User: The target is a DUF3788 family protein from Bacteroides fragilis.

Target sequence: MEQQVLTNPQLPPTPALLQEVLGDNFVNFNAVMTMLGNYDIISEWNYYKDGKSWLCKALYKKKTILWLSVWNNCFKLSFFFTEKTKVGIESLEISPAIKERFNQQKAAGKLLPLIIDVRDCTLLSDIEQIVEYKMRCK

Starting nanobody, numbered sequentially like the target: DVQLVESGGGLVQPGGSLRLSCAASESIEGIDSLAWYRQGPGEQRELVAVIVISVEKDYADSVKGRFTISRDNAKNMVYLLMSNLRPEDTAVYYCNRKGLGPWGQGTQVTVSS

Predicted structure:
């Protein structure tokens, strides 16, 4: 059963806590965070009542690029697209599995989530392409 | 499939408030999207509000600024807080996973003087 692990509002995620909960996956987490920093994307951790968990919002200026959540067996990256902007995902040279999962999503209002589970190896090249694309979307 | 049971509807005057509840039979923590729909007499079911990955929210234009969707993963609950209610909000309200069914019986909201 997948469960979020950063659920204590009094324990903000520190590097030590993140290393503890992510274990061997911490190296993949750091690779993603370093890549975001190279694009001047700022990371903000906050506790969100709806999920009762700490989530990381990654921002370029005022634009949300992605959300990151920490689970007992992975961390997840979530990007939001619309029907207008989903078409560019098809042209990216990324894993067919990512595209397939995304294409199976039904829109929830205007929102189409693209979700990547990072478990034991990184999809850094794929993630970077999606980040770059999201940064270009209006 | 997760069973979702709506409650909290009722008769309310225009301008009033009401909070709808949706109880899930299983953990909702792993469910990416949860939403409220409504169906007025003789109308098709329409999306009212959605919460995606517990952070992103979207609303039908007709309810923006008046309705708030929320969820509580610990209680397996989804909520719709409705304020400044209007007669056109009269409908049976349902909660669901992006309209993927199965649908519950819904909860009736009637806004009338």
């Amino acid at each position: 059963m997948e469960q979020q692990v950063l659920t204590n509002p009094q324990l903000p995620p520190t590097p030590a806590l993140l290393q503890e909960v992510l274990g061997d996956n911490f190296v993949n987490f750091n690779a993603v965070m370093t890549m975001l920093g190279n694009y001047d994307i700022i990371s903000e951790w906050n506790y969100y009542k709806d999920g009762k968990s700490w989530l990381c919002k990654a921002l370029y200026k005022k634009k949300t690029i992605l959300w990151l959540s920490v689970w007992n067996n992975c961390f997840k990256l979530s990007f939001f697209f619309t029907e207008k902007t989903k078409v560019g995902i098809e042209s990216l040279e990324i894993s067919p599995a990512i595209k397939e999962r995304f294409n199976q999503q039904k829109a929830a209002g205007k929102l189409l989530p693209l979700i990547i589970d990072v478990r034991d190896c990184t999809l850094l090249s794929d993630i970077e392409q999606i980040v770059e694309y999201k940064m270009r979307c209006k | 499939d997760v069973q979702l049971v709506e409650s909290g509807g009722g008769l309310v005057q225009p301008g009033g408030s009401l909070r709808l509840s949706c109880a899930a039979s299983e953990s909702i923590e792993g469910i990416d999207s949860l939403a409220w729909y409504r169906q007025g007499p003789g109308e098709q079911r329409e999306l009212v509000a959605v919460i995606v990955i517990s952070v992103e929210k979207d609303y039908a234009d007709s309810v923006k600024g008046r309705f708030t969707i929320s969820r509580d993963n610990a209680k397996n609950m989804v909520y719709l807080l409705m304020s400044n209610l209007r007669p056109e909000d009269t409908a049976v309200y349902y909660c669901n996973r992006k309209g993927l069914g199965p649908w519950g019986q819904g909860t009736q909201v009637t806004v009338s003087s």

Model: Every structure and every effect on binding described here comes from computation, not from measurement.

User: What does Val52→Gly in the binder's CDR2 do?

Model: It is predicted to weaken binding sharply. Val52 rests against the target's Phe80, Leu111 and Pro113, and with glycine the binder has no reliable placement. Removing the side chain probably empties a hydrophobic patch and loosens the loop.

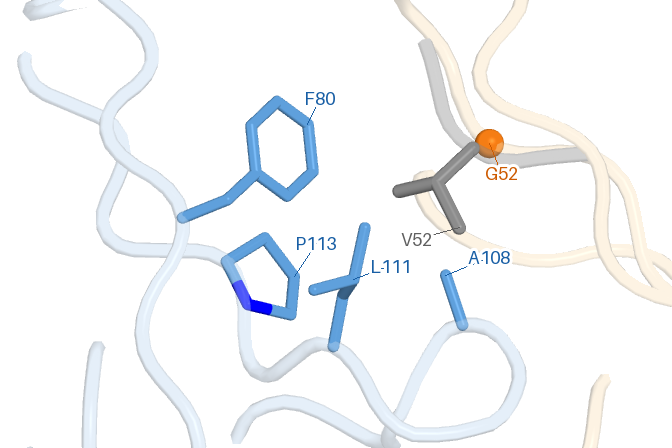
Val52→Gly near the target's Phe80, Leu111 and Pro113, with the old side chain in gray, the new residue in orange and target residues in blue. These views use one predicted model apiece and draw its polar contacts as dashes; the text goes by what most predictions agree on, which may be fewer bonds.

User: And Leu100→Glu, in CDR3?

Model: The modelled interaction gets stronger, and this design becomes the template for the next step. Leu100 lies against the target's Lys106, whereas glutamate only grazes it. A negative charge may suit the lysine's surroundings, but no salt bridge appears, so the contacts leave the gain unexplained.

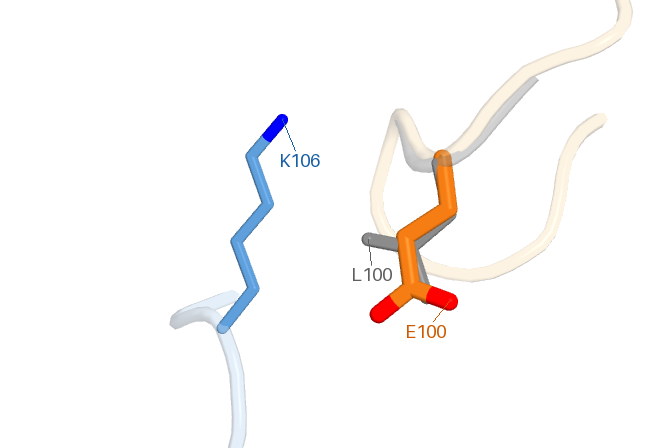
Leu100→Glu beside the target's Lys106.

User: What about Ile53→Leu in CDR2?

Model: That swap is computed to be highly unfavorable. Ile53 touches the target's Trp67, Ser78 and Phe80; leucine keeps Phe80 and reaches Ile115 but leaves the other two. The binder's Val55 trades the target's Tyr48 for Phe80, and its Asp32 loses Ile115. Moving the side chain's branch point seems to disturb the neighbors' fit.

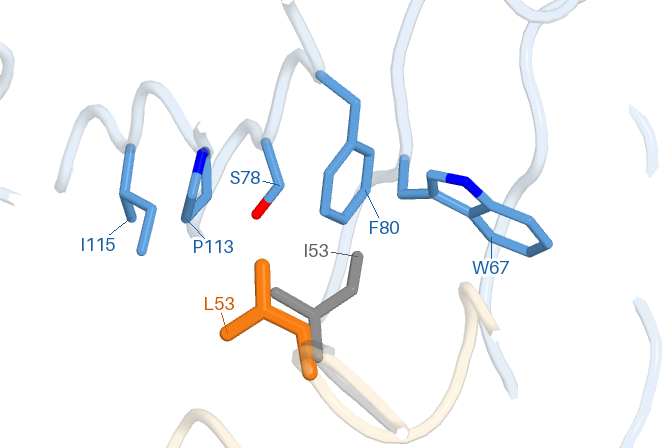
Ile53→Leu with the target's Trp67, Ser78, Phe80 and Ile115.

User: How does Asp32→Phe in CDR1 fare?

Model: This variant is expected to be a much weaker binder. Asp32 sits against the target's Ile115, which might seem to invite a hydrophobic partner, yet the phenylalanine version cannot be placed with confidence. The ring may be too bulky, though there are no dependable contacts to check.

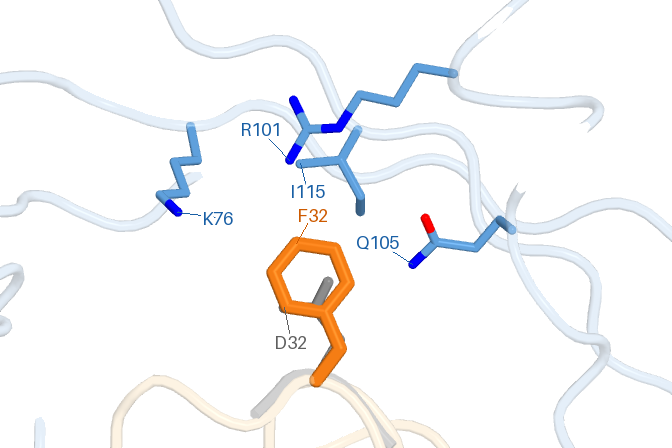
Asp32→Phe near the target's Lys76, Arg101, Gln105 and Ile115.

User: What happens with Lys98→Leu in CDR3?

Model: It is expected to enhance affinity, and it joins Glu100 in the template. Lys98 hydrogen-bonds to the target's Gln105 and the backbone of Lys106, and leans on Lys106 and Ala108. Leucine gives up the Gln105 bond, still touches Lys106 and Ala108, and bonds to Lys106 through its own backbone. The binder's Asp58 also settles against the target's Lys110. Plausibly, leucine keeps the useful nonpolar contact while removing a positive charge from a lysine-rich loop.

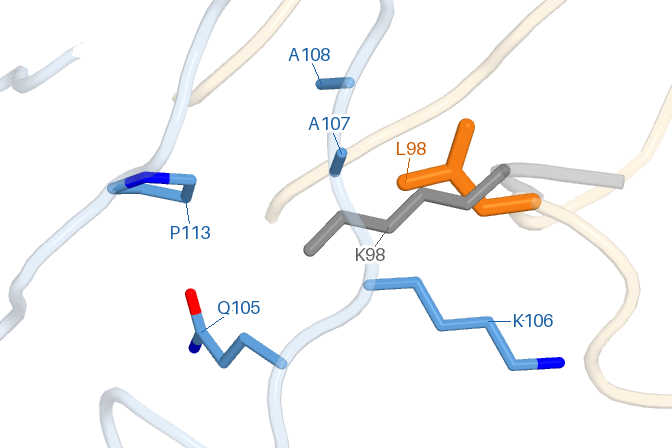
Lys98→Leu with the target's Gln105, Lys106 and Ala108.

User: Suppose the binder takes Asp32→Ile.

Model: The modelled interaction gets weaker, so the template keeps aspartate. Isoleucine meets the target's Ile115 just as aspartate does and finds no new partner, while the binder's Glu56 gains packing against the target's Trp67. These contacts don't account for the decline.

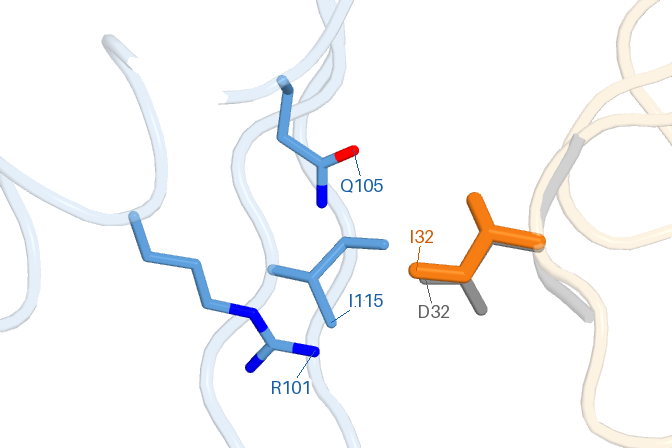
Asp32→Ile near the target's Arg101, Gln105 and Ile115.

User: And Ser54→Gly in CDR2?

Model: Binding is predicted to weaken. Ser54 nestles against the target's Asp50, while glycine only brushes Asp50 and Gly51. The binder's Glu56 again gains contact with the target's Trp67, without making up the difference. Serine probably fills a small space and steadies the loop.

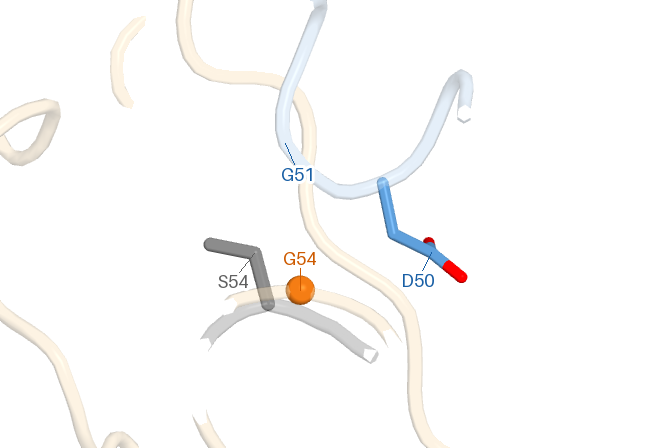
Ser54→Gly beside the target's Asp50 and Gly51.

User: What does Glu29→Tyr in CDR1 change?

Model: Predicted binding stays about the same, and the swap is not adopted. Glu29 touches the target's Gln3, Gln4 and Trp71 and hydrogen-bonds to the Gln4 backbone. Tyrosine leaves Trp71, adds Thr7 and Lys52, bonds to the Lys52 backbone, and holds Gln4 backbone to backbone. Elsewhere, the binder's Glu56 gains packing on the target's Trp67, and its Asp32 loses Ile115. Gains and losses appear to cancel.

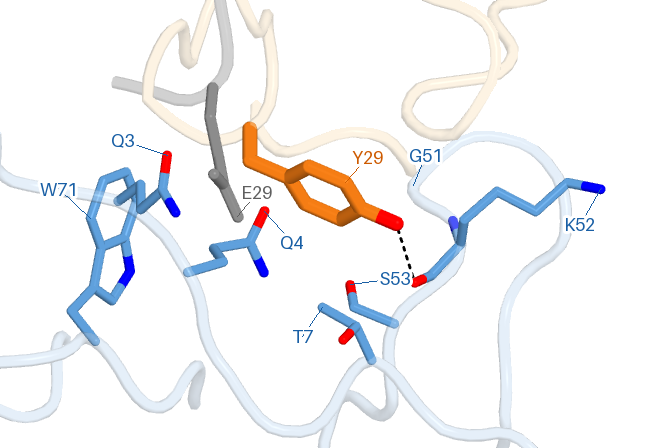
Glu29→Tyr with the target's Gln3, Gln4, Thr7, Lys52 and Trp71.

User: What does Ile53→Leu do now that the template carries Leu98?

Model: It is expected to reduce affinity, though less severely than before. Leucine again exchanges the target's Trp67 and Ser78 for Ile115 while keeping Phe80, and the binder's Val55 again shifts from Tyr48 to Phe80. This time the binder's Asp32 holds on to Ile115, which may soften the loss.

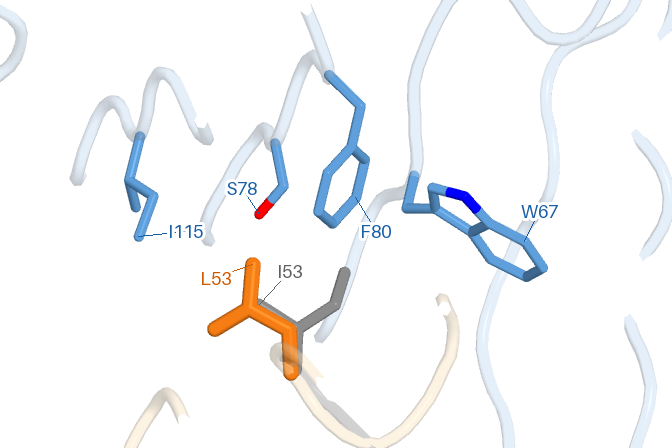
Ile53→Leu among the target's Trp67, Ser78, Phe80 and Ile115.

User: How about Asp32→Tyr + Val50→Phe + Asp58→Arg, across CDR1 and CDR2?

Model: The combination is computed to be very unfavorable, and no trustworthy binding arrangement emerges. In the template, Asp32 touches the target's Ile115, Val50 touches Ala108, and Asp58 forms a salt bridge with Lys110. The rings could crowd their sites and arginine could repel the lysine, but this step cannot assign the blame.

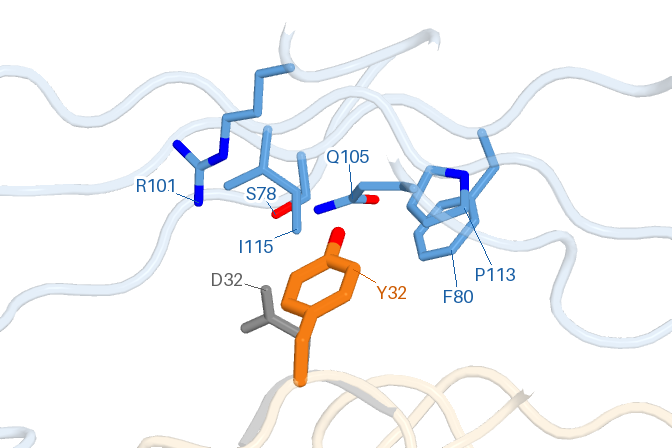
Asp32→Tyr near the target's Ser78, Phe80 and Ile115, with the variant laid onto the earlier design's pose.

User: And Glu29→Tyr + Asp32→Ile + Ile53→Leu?

Model: Together they are predicted to strengthen binding, and all three enter the template. Tyr29 touches the target's Gln3, Thr7 and Lys52 and bonds to the backbones of Gln4 and Lys52. Ile32 now reaches Trp71 and Lys76 as well as Ile115, and Leu53 moves from Trp67, Ser78 and Phe80 to Leu55. The binder's Ser27 gains a hydrogen bond to the target's Gln3, while its Val52 loses Pro113.

Singly on the same template, the tyrosine is neutral and the other two are unfavorable, so none earns the credit alone. They seem to repack jointly, with Ile32 perhaps taking over the Trp71 contact that position 29 gives up.

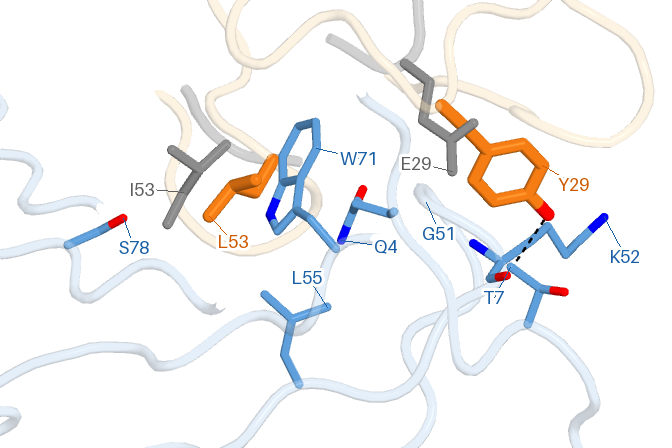
Glu29→Tyr and Ile53→Leu with the target's Gln4, Thr7, Lys52, Leu55 and Trp71.

User: What comes of Val50→Tyr in CDR2?

Model: The modelled interaction gets far weaker. Val50 touches the target's Ala108, whereas tyrosine reaches Gly109 and Leu111. The binder's Asp58 loses both Leu111 and its bond to the Lys110 backbone, and its Leu53 loses Leu55. New contacts from the binder's Ser54 to the target's Gly51, and from Glu100 to Lys106, do not compensate. The ring appears to intrude on space Asp58 needs.

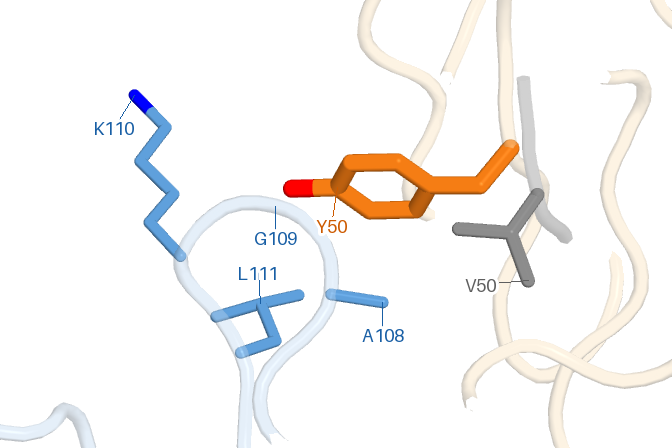
Val50→Tyr with the target's Ala108, Gly109, Lys110 and Leu111.

User: What about Leu98→Phe in CDR3?

Model: A large drop in affinity is expected. Phenylalanine keeps leucine's contacts with the target's Lys106 and Ala108 and adds Ala107. However, the binder's Ser27 loses its bond to the target's Gln3, and its Leu53 parts from Leu55. The rigid ring may nudge the whole binder, so that a local gain costs contacts farther away.

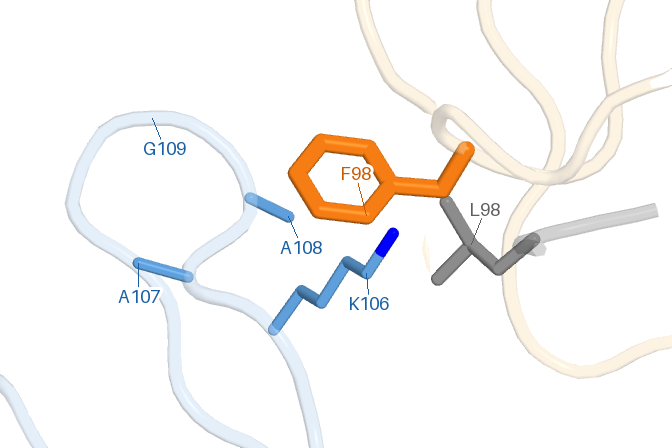
Leu98→Phe beside the target's Lys106, Ala107 and Ala108.

User: How does Asp58→Thr in CDR2 turn out?

Model: It is predicted to weaken binding greatly, leaving the binder's position uncertain. Asp58 lies along the target's Gly109, Lys110 and Leu111, with a hydrogen bond to the Lys110 backbone and a salt bridge to its side chain. Neutral threonine cannot form that salt bridge, which suggests the carboxylate is an anchor.

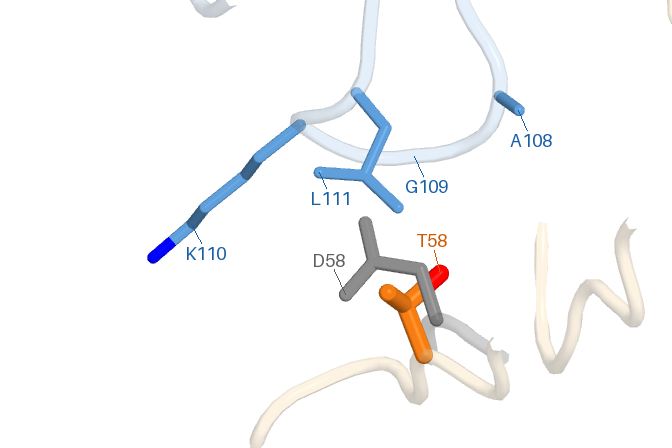
Asp58→Thr along the target's Ala108, Gly109, Lys110 and Leu111.

User: And Ser54→Leu in CDR2?

Model: That design is expected to be a far weaker binder. Serine's contact with the target's Asp50 disappears as leucine turns to Gly51 and Leu55, and the binder's Leu53 loses its own hold on Leu55. The neighboring leucines seem to compete for one spot. Since glycine is also unfavorable, this position probably suits a small polar side chain.

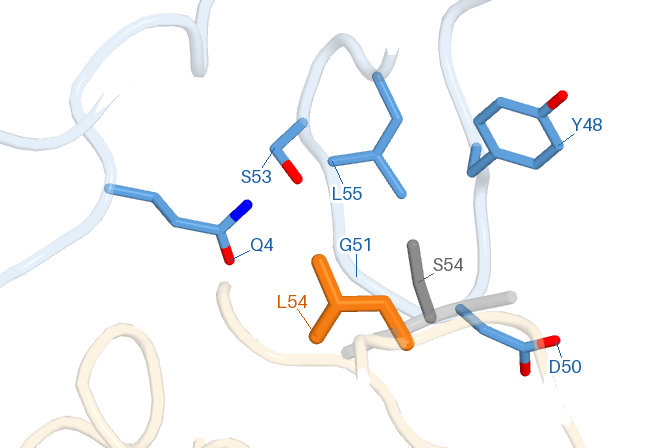
Ser54→Leu with the target's Asp50, Gly51 and Leu55.

User: What does Gly99→Ser in CDR3 do?

Model: The modelled interaction is essentially unchanged, and the template keeps glycine. Gly99 only skims the target's Lys106, and serine makes no consistent contact, so the position appears to lie at the edge of the interface.

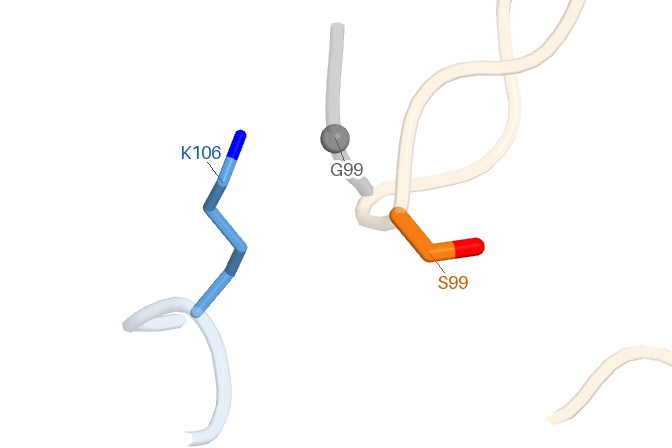
Gly99→Ser near the target's Lys106.

User: Which design comes out best?

Model: The template carrying Glu29→Tyr + Asp32→Ile + Ile53→Leu + Lys98→Leu + Leu100→Glu. It is expected to be a much stronger binder than the starting nanobody, and its interface is predicted with confidence.

Final sequence: DVQLVESGGGLVQPGGSLRLSCAASESIYGIISLAWYRQGPGEQRELVAVIVLSVEKDYADSVKGRFTISRDNAKNMVYLLMSNLRPEDTAVYYCNRLGEGPWGQGTQVTVSS

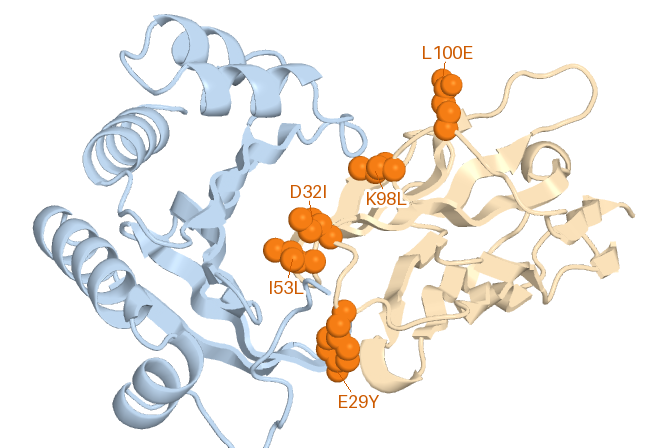
The whole final complex, with the target in pale blue, the binder in pale orange and the side chains that differ from the start as orange spheres.

User: So what does this target want from a binder?

Model: The predictions favor an interface centered on CDR2. The binder's Val52, Val55 and Glu56 cover the target's aromatic patch of Tyr48, Trp67 and Phe80. Charges pair up on either side: the binder's Asp58 and framework Asp61 with the target's Lys110, its Lys57 with Asp50, and its framework Asp72 with Lys52. Of these, only Val52 and Asp58 are tested by swaps, and both look worth keeping.

Size matters at the binder's other positions. Compact valine is favored at 50, serine at 54, and leucine over lysine or phenylalanine at 98, facing the target's Lys106 and Ala108. Glutamate is preferred to leucine at 100, while 99 tolerates glycine or serine. Tyr29, Ile32 and Leu53 are favored as a set, although none helps alone.

The predictions argue against glycine at 52 or 54, leucine at 54, aromatic rings at 32, 50 or 98, and losing the negative charge at 58.